# Nanobody substitutions against a cyanobacterial XRE family regulator

The target is an XRE family transcriptional regulator from Cyanophyceae: MNANDLKQDAPEITLESLIETSGKTQRELGIALGVTELTIRNWAKRRKIPRLDNAAALAAELGVSLKTLTRSLQIDVARVPDDTRYPSDD

The starting nanobody, numbered sequentially along its chain, is: DVQLVESGGGLVQPGGSLRLSCAYSGSIAPYFTMDWYRQAPGKERELVAGIFIDLLINADSTNYADSVKGRFTISRDSAKNTVYLQMNSLKPEDTAVYYCNAKFFRGRKLEEYWGQGTQVTVSS

Predicted structure:
Amino acid sequence: MNANDLKQDAPEITLESLIETSGKTQRELGIALGVTELTIRNWAKRRKIPRLDNAAALAAELGVSLKTLTRSLQIDVARVPDDTRYPSDD
Amino acid sequence: DVQLVESGGGLVQPGGSLRLSCAYSGSIAPYFTMDWYRQAPGKERELVAGIFIDLLINADSTNYADSVKGRFTISRDSAKNTVYLQMNSLKPEDTAVYYCNAKFFRGRKLEEYWGQGTQVTVSS
Repeated sequence: MNANDLKQDAPEITLESLIETSGKTQRELGIALGVTELTIRNWAKRRKIPRLDNAAALAAELGVSLKTLTRSLQIDVARVPDDTRYPSDD
Repeated sequence: DVQLVESGGGLVQPGGSLRLSCAYSGSIAPYFTMDWYRQAPGKERELVAGIFIDLLINADSTNYADSVKGRFTISRDSAKNTVYLQMNSLKPEDTAVYYCNAKFFRGRKLEEYWGQGTQVTVSS
């Protein structure tokens, strides 16, 4: 049984779930981004949305693409083109 | 549940190459991490390389420990449910047991699974 067989049972991707999956603490993220742990918590609990510069820094720190991070903020990215095409492109 | 099986370890001379495989079976989520850790005798386990896989948008993101950047490459073959660690320019310092790790949500619970490990020995 693979992940696609259970797609409808999987939790929606969220910033909180990305943080947990990364194994990093909110304190560590706060230090790395130069923001308070409370700020990280507010983003993770969806009380506030990070500004774009902080979202990019979060993606880098969590080891995910910016597209995945944006999806974890509950923003529809289906129409966002990929940044890098596979080897046959240009 | 999920089972992880590592393979591809062995004895190799310095400067050589090995490719480790981590085959996963059982149910897994549409997004998950697959990480390689290593542990040398007398040392703590350390992260070597990881890949975050987002199947819903077909996006992968890789990360590497500084000590292996440029030498190791993590990749996946989803048709075979396998993640690879290509290890080039091996050094005696890379000698360790290498473990595959998976993290994903099942429902609201973050689950974590480990393989049993595969030995890599770099020695002349």

All structures and binding outcomes here are computational predictions, and none has been measured.

1. What happens when the nanobody takes Y31W in CDR1 and F105H in CDR3? Predicted affinity is lower. Neither version has a reliable modelled position on the target, so contacts cannot explain the difference. The starting design remains the parent sequence.

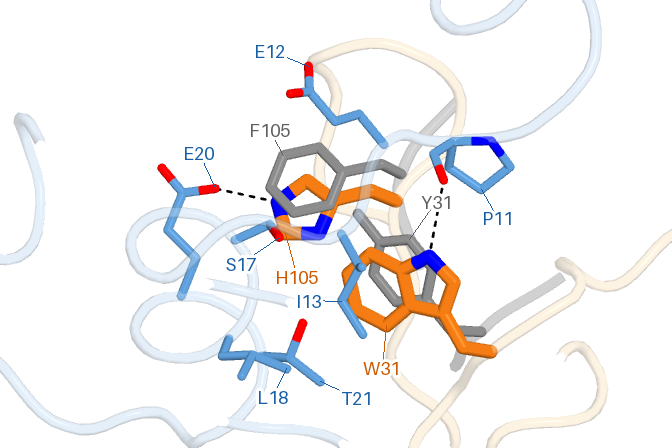
Y31W and F105H near target Pro11, Ile13, Ser17 and Thr21, with old side chains gray, new ones orange and target residues blue. Each close-up shows one of several predicted models, with close polar atoms joined by dashes; a bond that most other predictions lack is treated as absent in the text.

2. How does CDR2 respond to D54N and L55Q? The modelled interaction gets weaker. The pair removes a negative charge and makes a hydrophobic side chain polar, but with no dependable docking before or after, the cause is unclear.

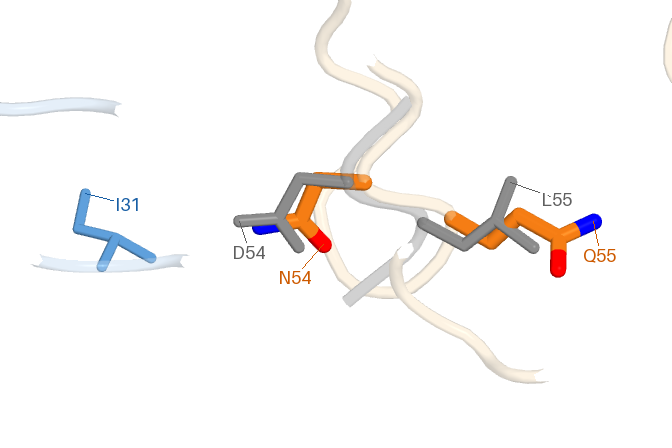
D54N and L55Q with target Ile31, the old binder overlaid on the new pose.

3. What about A29P in CDR1 with I57L in CDR2? This variant is expected to be a weaker binder. Proline restricts the backbone and leucine moves a side-chain branch, but the binding arrangement is still too uncertain to blame either.

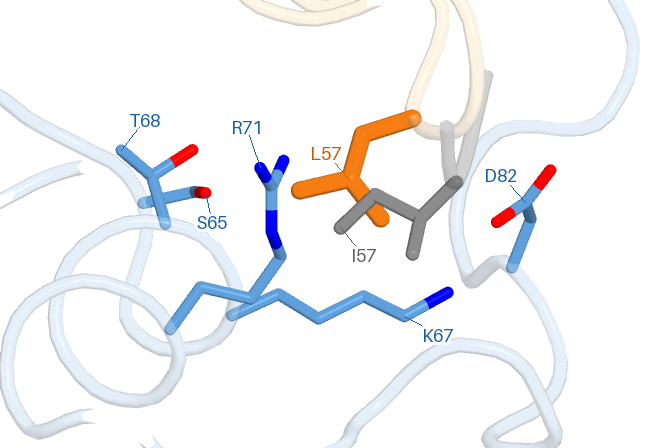
I57L near target Lys67, Thr68 and Arg71.

4. What comes of pairing P30S with Y31W in CDR1? Predicted affinity is higher, and the variant becomes the parent sequence. A defined interface appears, with Trp31 resting against target Ile13, Ser17, Leu18 and Thr21, while Ser30 makes no lasting contact. The broad indole plausibly suits this partly hydrophobic patch. Since Y31W also featured in variant 1, its partner matters: losing the proline may free the loop, or His105 may have been a liability.

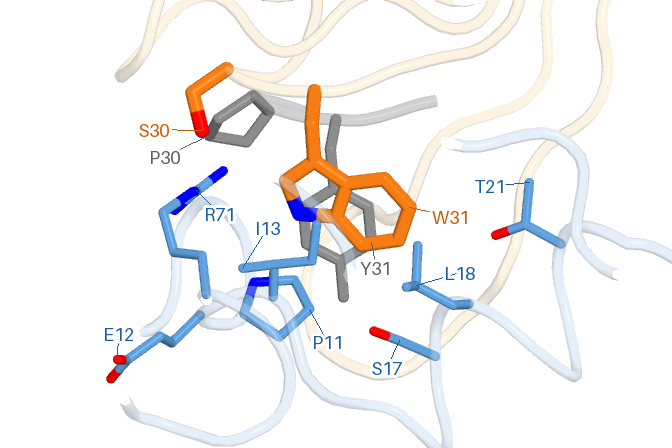
Y31W and P30S near target Ile13, Ser17, Leu18 and Thr21.

5. What is the effect of D54N in CDR2 and L110M in CDR3? The modelled interaction gets much weaker, and the defined interface is lost. Binder Asp54 had a hydrogen bond to target Thr68 and a salt bridge to Arg71, while Leu110 lay against target Glu20. Neutral asparagine cannot form that salt bridge, a likely cost, though methionine may contribute.

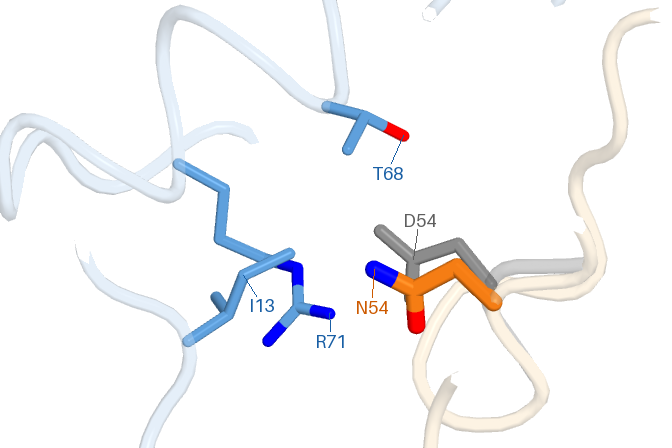
D54N overlaid on the earlier pose, near target Thr68 and Arg71.

6. How does the nanobody fare with K103R and L110F in CDR3? Predicted affinity is much higher, and both join the parent sequence. Lys103 only grazed target Thr21, whereas Arg103 lies against Thr21 and Gly23. Phe110 keeps the contact with target Glu20 and adds Thr21. Both flat groups may cover this helix end better. The nanobody also shifts, gaining a hydrogen bond from Trp31 to the target's Pro11 backbone and losing the one from Asp54 to Thr68, so credit is hard to assign.

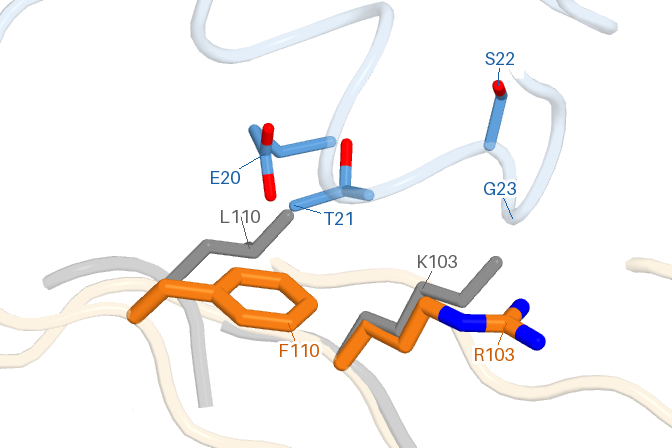
K103R and L110F near target Glu20, Thr21 and Gly23, the old binder overlaid on the new pose.

7. What do T33V in CDR1 and F52Y in CDR2 do? They are expected to reduce affinity sharply, leaving no reliable docking. Binder Thr33 had touched target Thr21, and Phe52 sat against target Leu18, Val64 and Thr68. That largely nonpolar site may have no place for a tyrosine hydroxyl, although Thr33 loses its own hydroxyl at the same time.

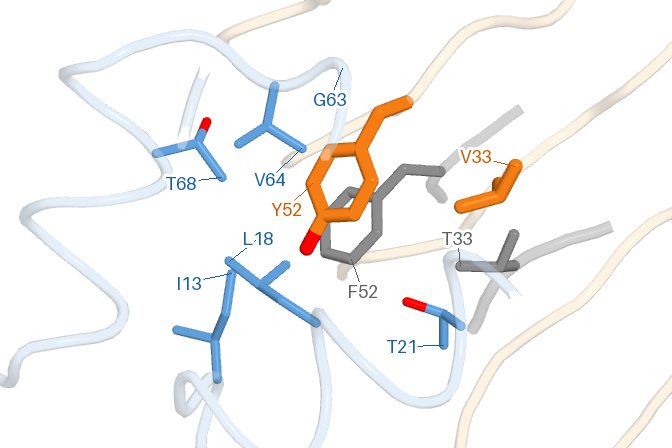
F52Y and T33V near target Leu18, Thr21, Val64 and Thr68.

8. What follows from T33R in CDR1 with L56S in CDR2? The modelled interaction gets stronger, making this the new parent sequence. Arg33 trades threonine's contact with target Thr21 for hydrogen bonds to the backbone of target Leu62 and Gly63. Arginine is a long donor well suited to carbonyls at a helix end. These bonds may outweigh what is lost: Ser56 gives up leucine's contacts with target Leu6 and Lys7, and Trp31 leaves Leu18.

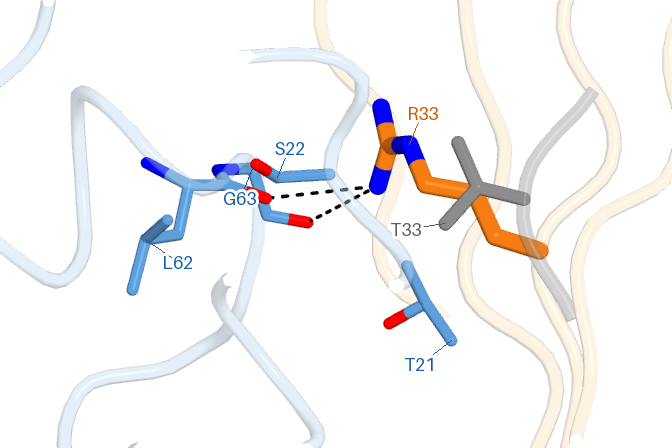
T33R near target Thr21, Leu62 and Gly63.

9. What results from A29L in CDR1 and G107Y in CDR3? This variant is expected to be a far weaker binder. Gly107 had a backbone-to-backbone hydrogen bond with target Asp9, but Tyr107 merely brushes Gln8 and Asp9. Leu29 loses alanine's faint contact with target Ala10, and Arg33 loses its bond to Leu62. The CDR3 loop may need glycine's flexibility to present its backbone.

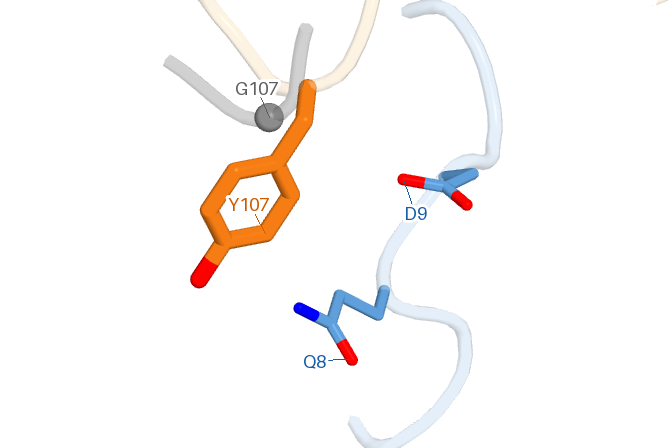
G107Y near target Gln8 and Asp9.

10. How do I57K in CDR2 and G107P in CDR3 compare? Predicted affinity is far lower, with no dependable complex. Proline is rigid and lacks an amide hydrogen, so it may disrupt Gly107's bond to target Asp9. Ile57 had only skimmed target Arg71, and a lysine there could be repelled.

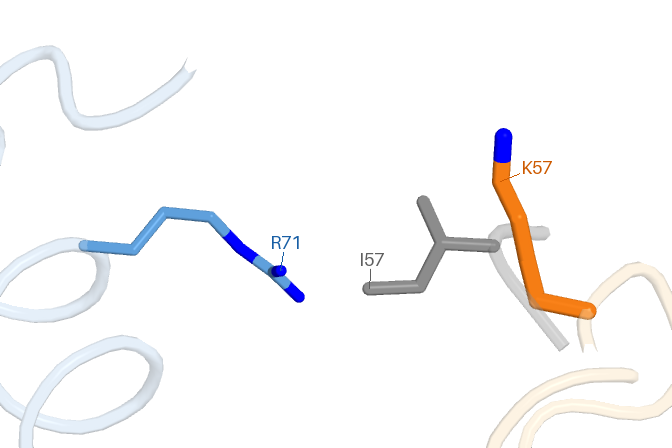
I57K overlaid on the earlier pose, near target Arg71.

11. What happens to CDR1 with W31Y and R33I? The modelled interaction gets far weaker, and the docking becomes uncertain. Trp31 had covered target Ala10, Ile13, Ser17 and Thr21 while bonding to the Pro11 backbone. Tyrosine offers a smaller ring, and isoleucine cannot replace Arg33's hydrogen bonds to target Leu62 and Gly63. Either could be responsible.

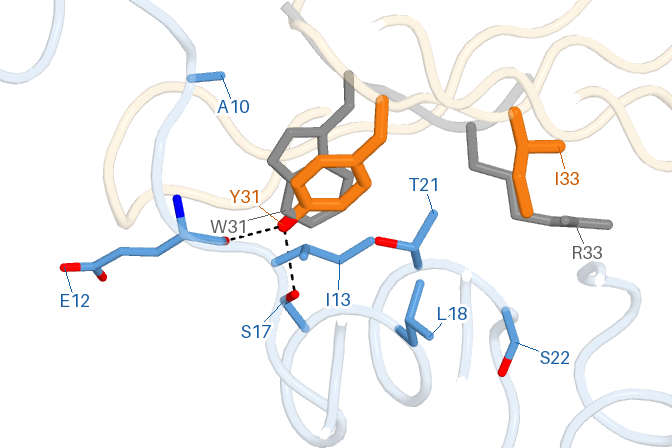
W31Y and R33I near target Ala10, Ile13, Ser17 and Thr21.

12. What about L55Q in CDR2 with F105S in CDR3? The pair is expected to reduce affinity greatly. Phe105 spanned target Pro11, Ser17, Glu20 and Thr21, whereas serine hardly reaches Ser17 and Thr21, and the nanobody shifts. Position 55 has no persistent contact in either form, so the missing ring is the likelier cause.

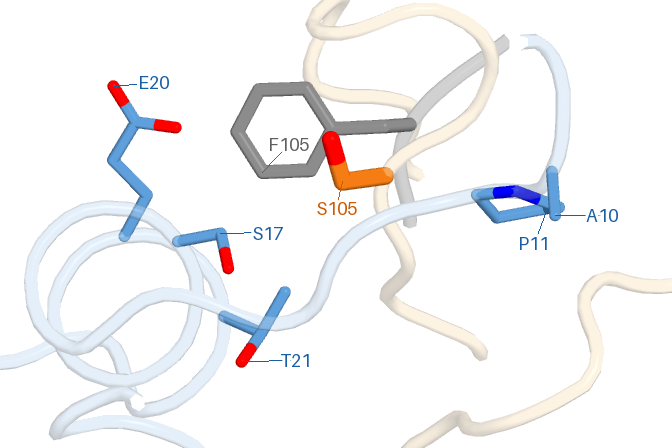
F105S near target Pro11, Ser17, Glu20 and Thr21.

13. What is the outcome of I28V in CDR1 and F105A in CDR3? Predicted affinity is again much lower. Ala105 retains only glancing contact with target Pro11 and Thr21, and neither residue at binder position 28 engages the target consistently. Together with variant 12, this suggests that a small side chain, polar or not, leaves the space at 105 unfilled.

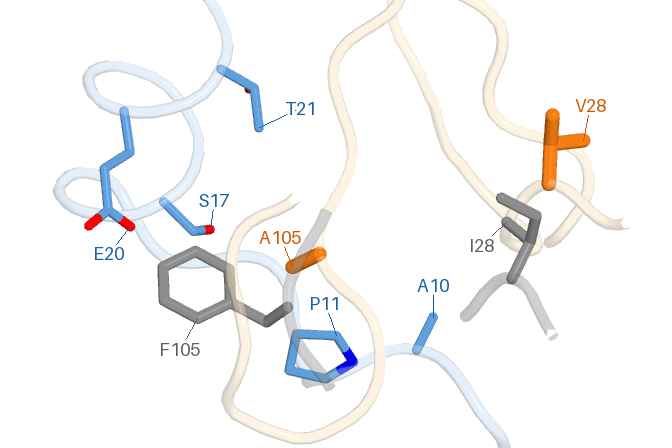
F105A and I28V near target Pro11, Ser17, Glu20 and Thr21.

14. How does CDR1 take A29S and W31Y? The variant is expected to be a weaker binder. Ser29 meets target Pro11, and Tyr31 contacts Pro11 and Ile13 while hydrogen bonding to Ser17 and the Glu12 backbone. However, Tyr31 lacks tryptophan's contacts with Ala10 and Thr21, and the nanobody moves, breaking Arg33's bonds to target Leu62 and Gly63. The new bonds apparently do not compensate.

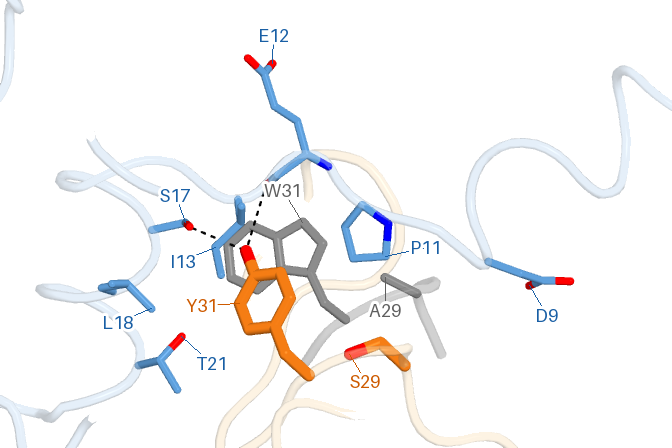
W31Y and A29S near target Pro11, Glu12, Ile13 and Ser17.

15. What do G107M and F110Q do in CDR3? The modelled interaction gets much weaker. Met107 loses the backbone bond to target Asp9, and Gln110 keeps Glu20 but loses Thr21. Every replacement tried for Gly107 has come with a steep predicted decline, which points to the glycine, though each had a partner substitution.

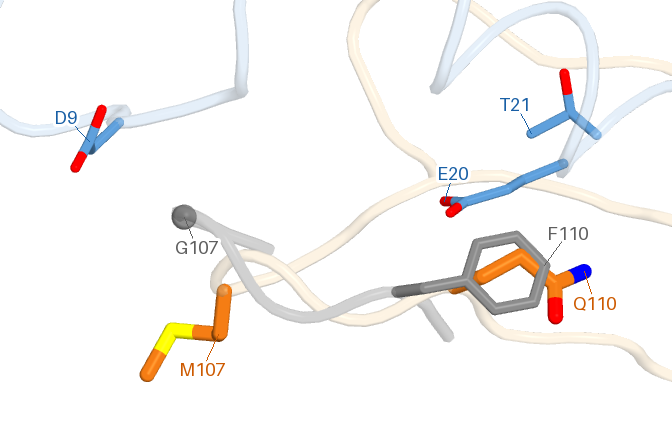
F110Q and G107M near target Asp9, Glu20 and Thr21.

16. What comes of R103K and F104M in CDR3? They are expected to reduce affinity markedly. Lys103 touches target Thr21 but not Gly23, while Met104, like phenylalanine, only grazes Thr21. The nanobody shifts, and its framework Ser61 loses a hydrogen bond to the target's Ser65 backbone. Lysine keeps the charge, so arginine's shape may be what matters, unless Phe104 supports the loop.

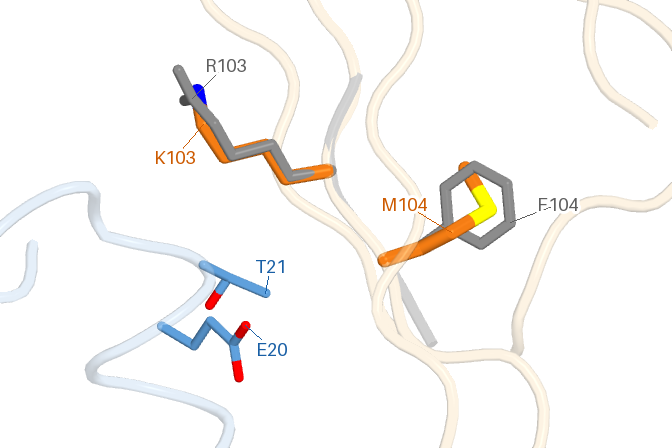
R103K and F104M near target Glu20 and Thr21, the old binder overlaid on the new pose.

17. How do R103S and F105R in CDR3 fare? Predicted affinity is far lower, and no reliable arrangement remains. Serine is probably too short to take over Arg103's contacts with target Thr21 and Gly23. A flexible, charged arginine may also be a poor stand-in for the Phe105 ring between target Pro11 and Thr21.

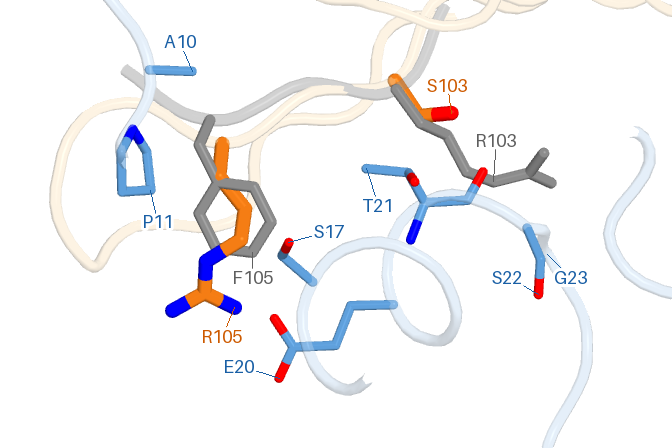
F105R and R103S overlaid on the earlier pose, near target Pro11, Glu20, Thr21 and Gly23.

18. What is the effect of S27I in CDR1 and F110S in CDR3? Predicted affinity is about the same, and the parent sequence stays. Position 27 makes no lasting contact either way. Ser110 exchanges the ring's contacts with target Glu20 and Thr21 for a hydrogen bond to Glu20, while Arg103 gains target Ser22 and Ser61 loses its bond to Ser65. These changes seem to balance.

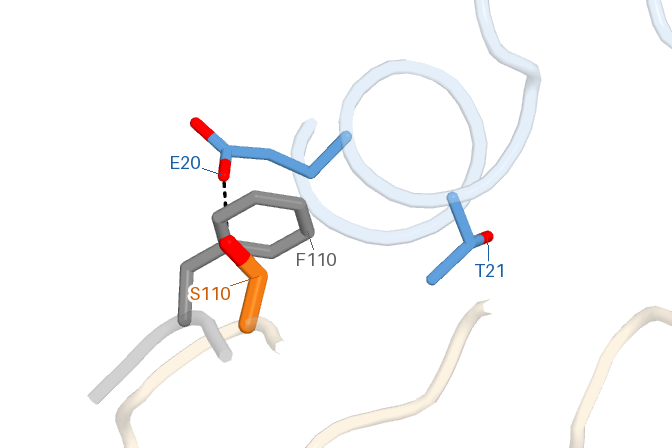
F110S near target Glu20 and Thr21.

The best design is variant 8, which carries P30S, Y31W, T33R, L56S, K103R and L110F. It has a confidently modelled interface and is expected to be a far stronger binder than the starting nanobody: DVQLVESGGGLVQPGGSLRLSCAYSGSIASWFRMDWYRQAPGKERELVAGIFIDLSINADSTNYADSVKGRFTISRDSAKNTVYLQMNSLKPEDTAVYYCNARFFRGRKFEEYWGQGTQVTVSS

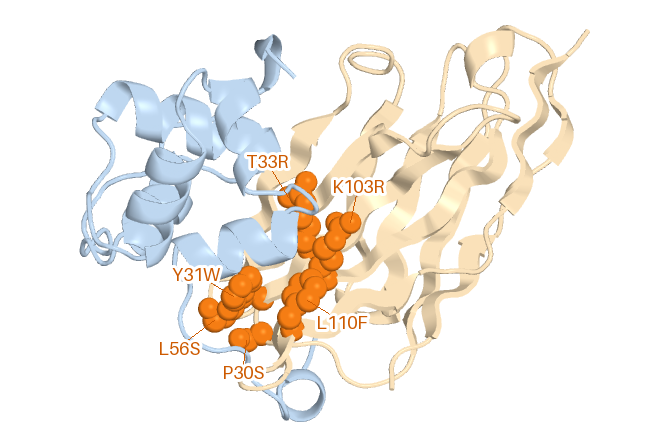
The final complex, with the target pale blue, the binder pale orange and the substituted side chains as orange spheres.

What does this target want from a binder? The predictions favor large aromatics over the target's Ala10 to Thr21 stretch, namely tryptophan at binder position 31 and phenylalanine at 105, with Phe52 against target Leu18, Val64 and Thr68. They favor arginine at 33 to bond to the Leu62 and Gly63 backbone, arginine at 103 against Thr21 and Gly23, aspartate at 54 opposite Arg71, and glycine at 107 for the backbone bond to Asp9. Framework Ser61 and Asn63 add contacts along target Gly63 to Ser65, and position 110 appears to accept either a ring or a small hydrogen-bonding side chain beside Glu20.

The predictions disfavor shrinking the aromatics at 31 and 105, replacing Gly107 or either arginine, neutralizing Asp54 and adding a hydroxyl to Phe52. Because every variant paired two substitutions, these preferences for individual positions remain inferences.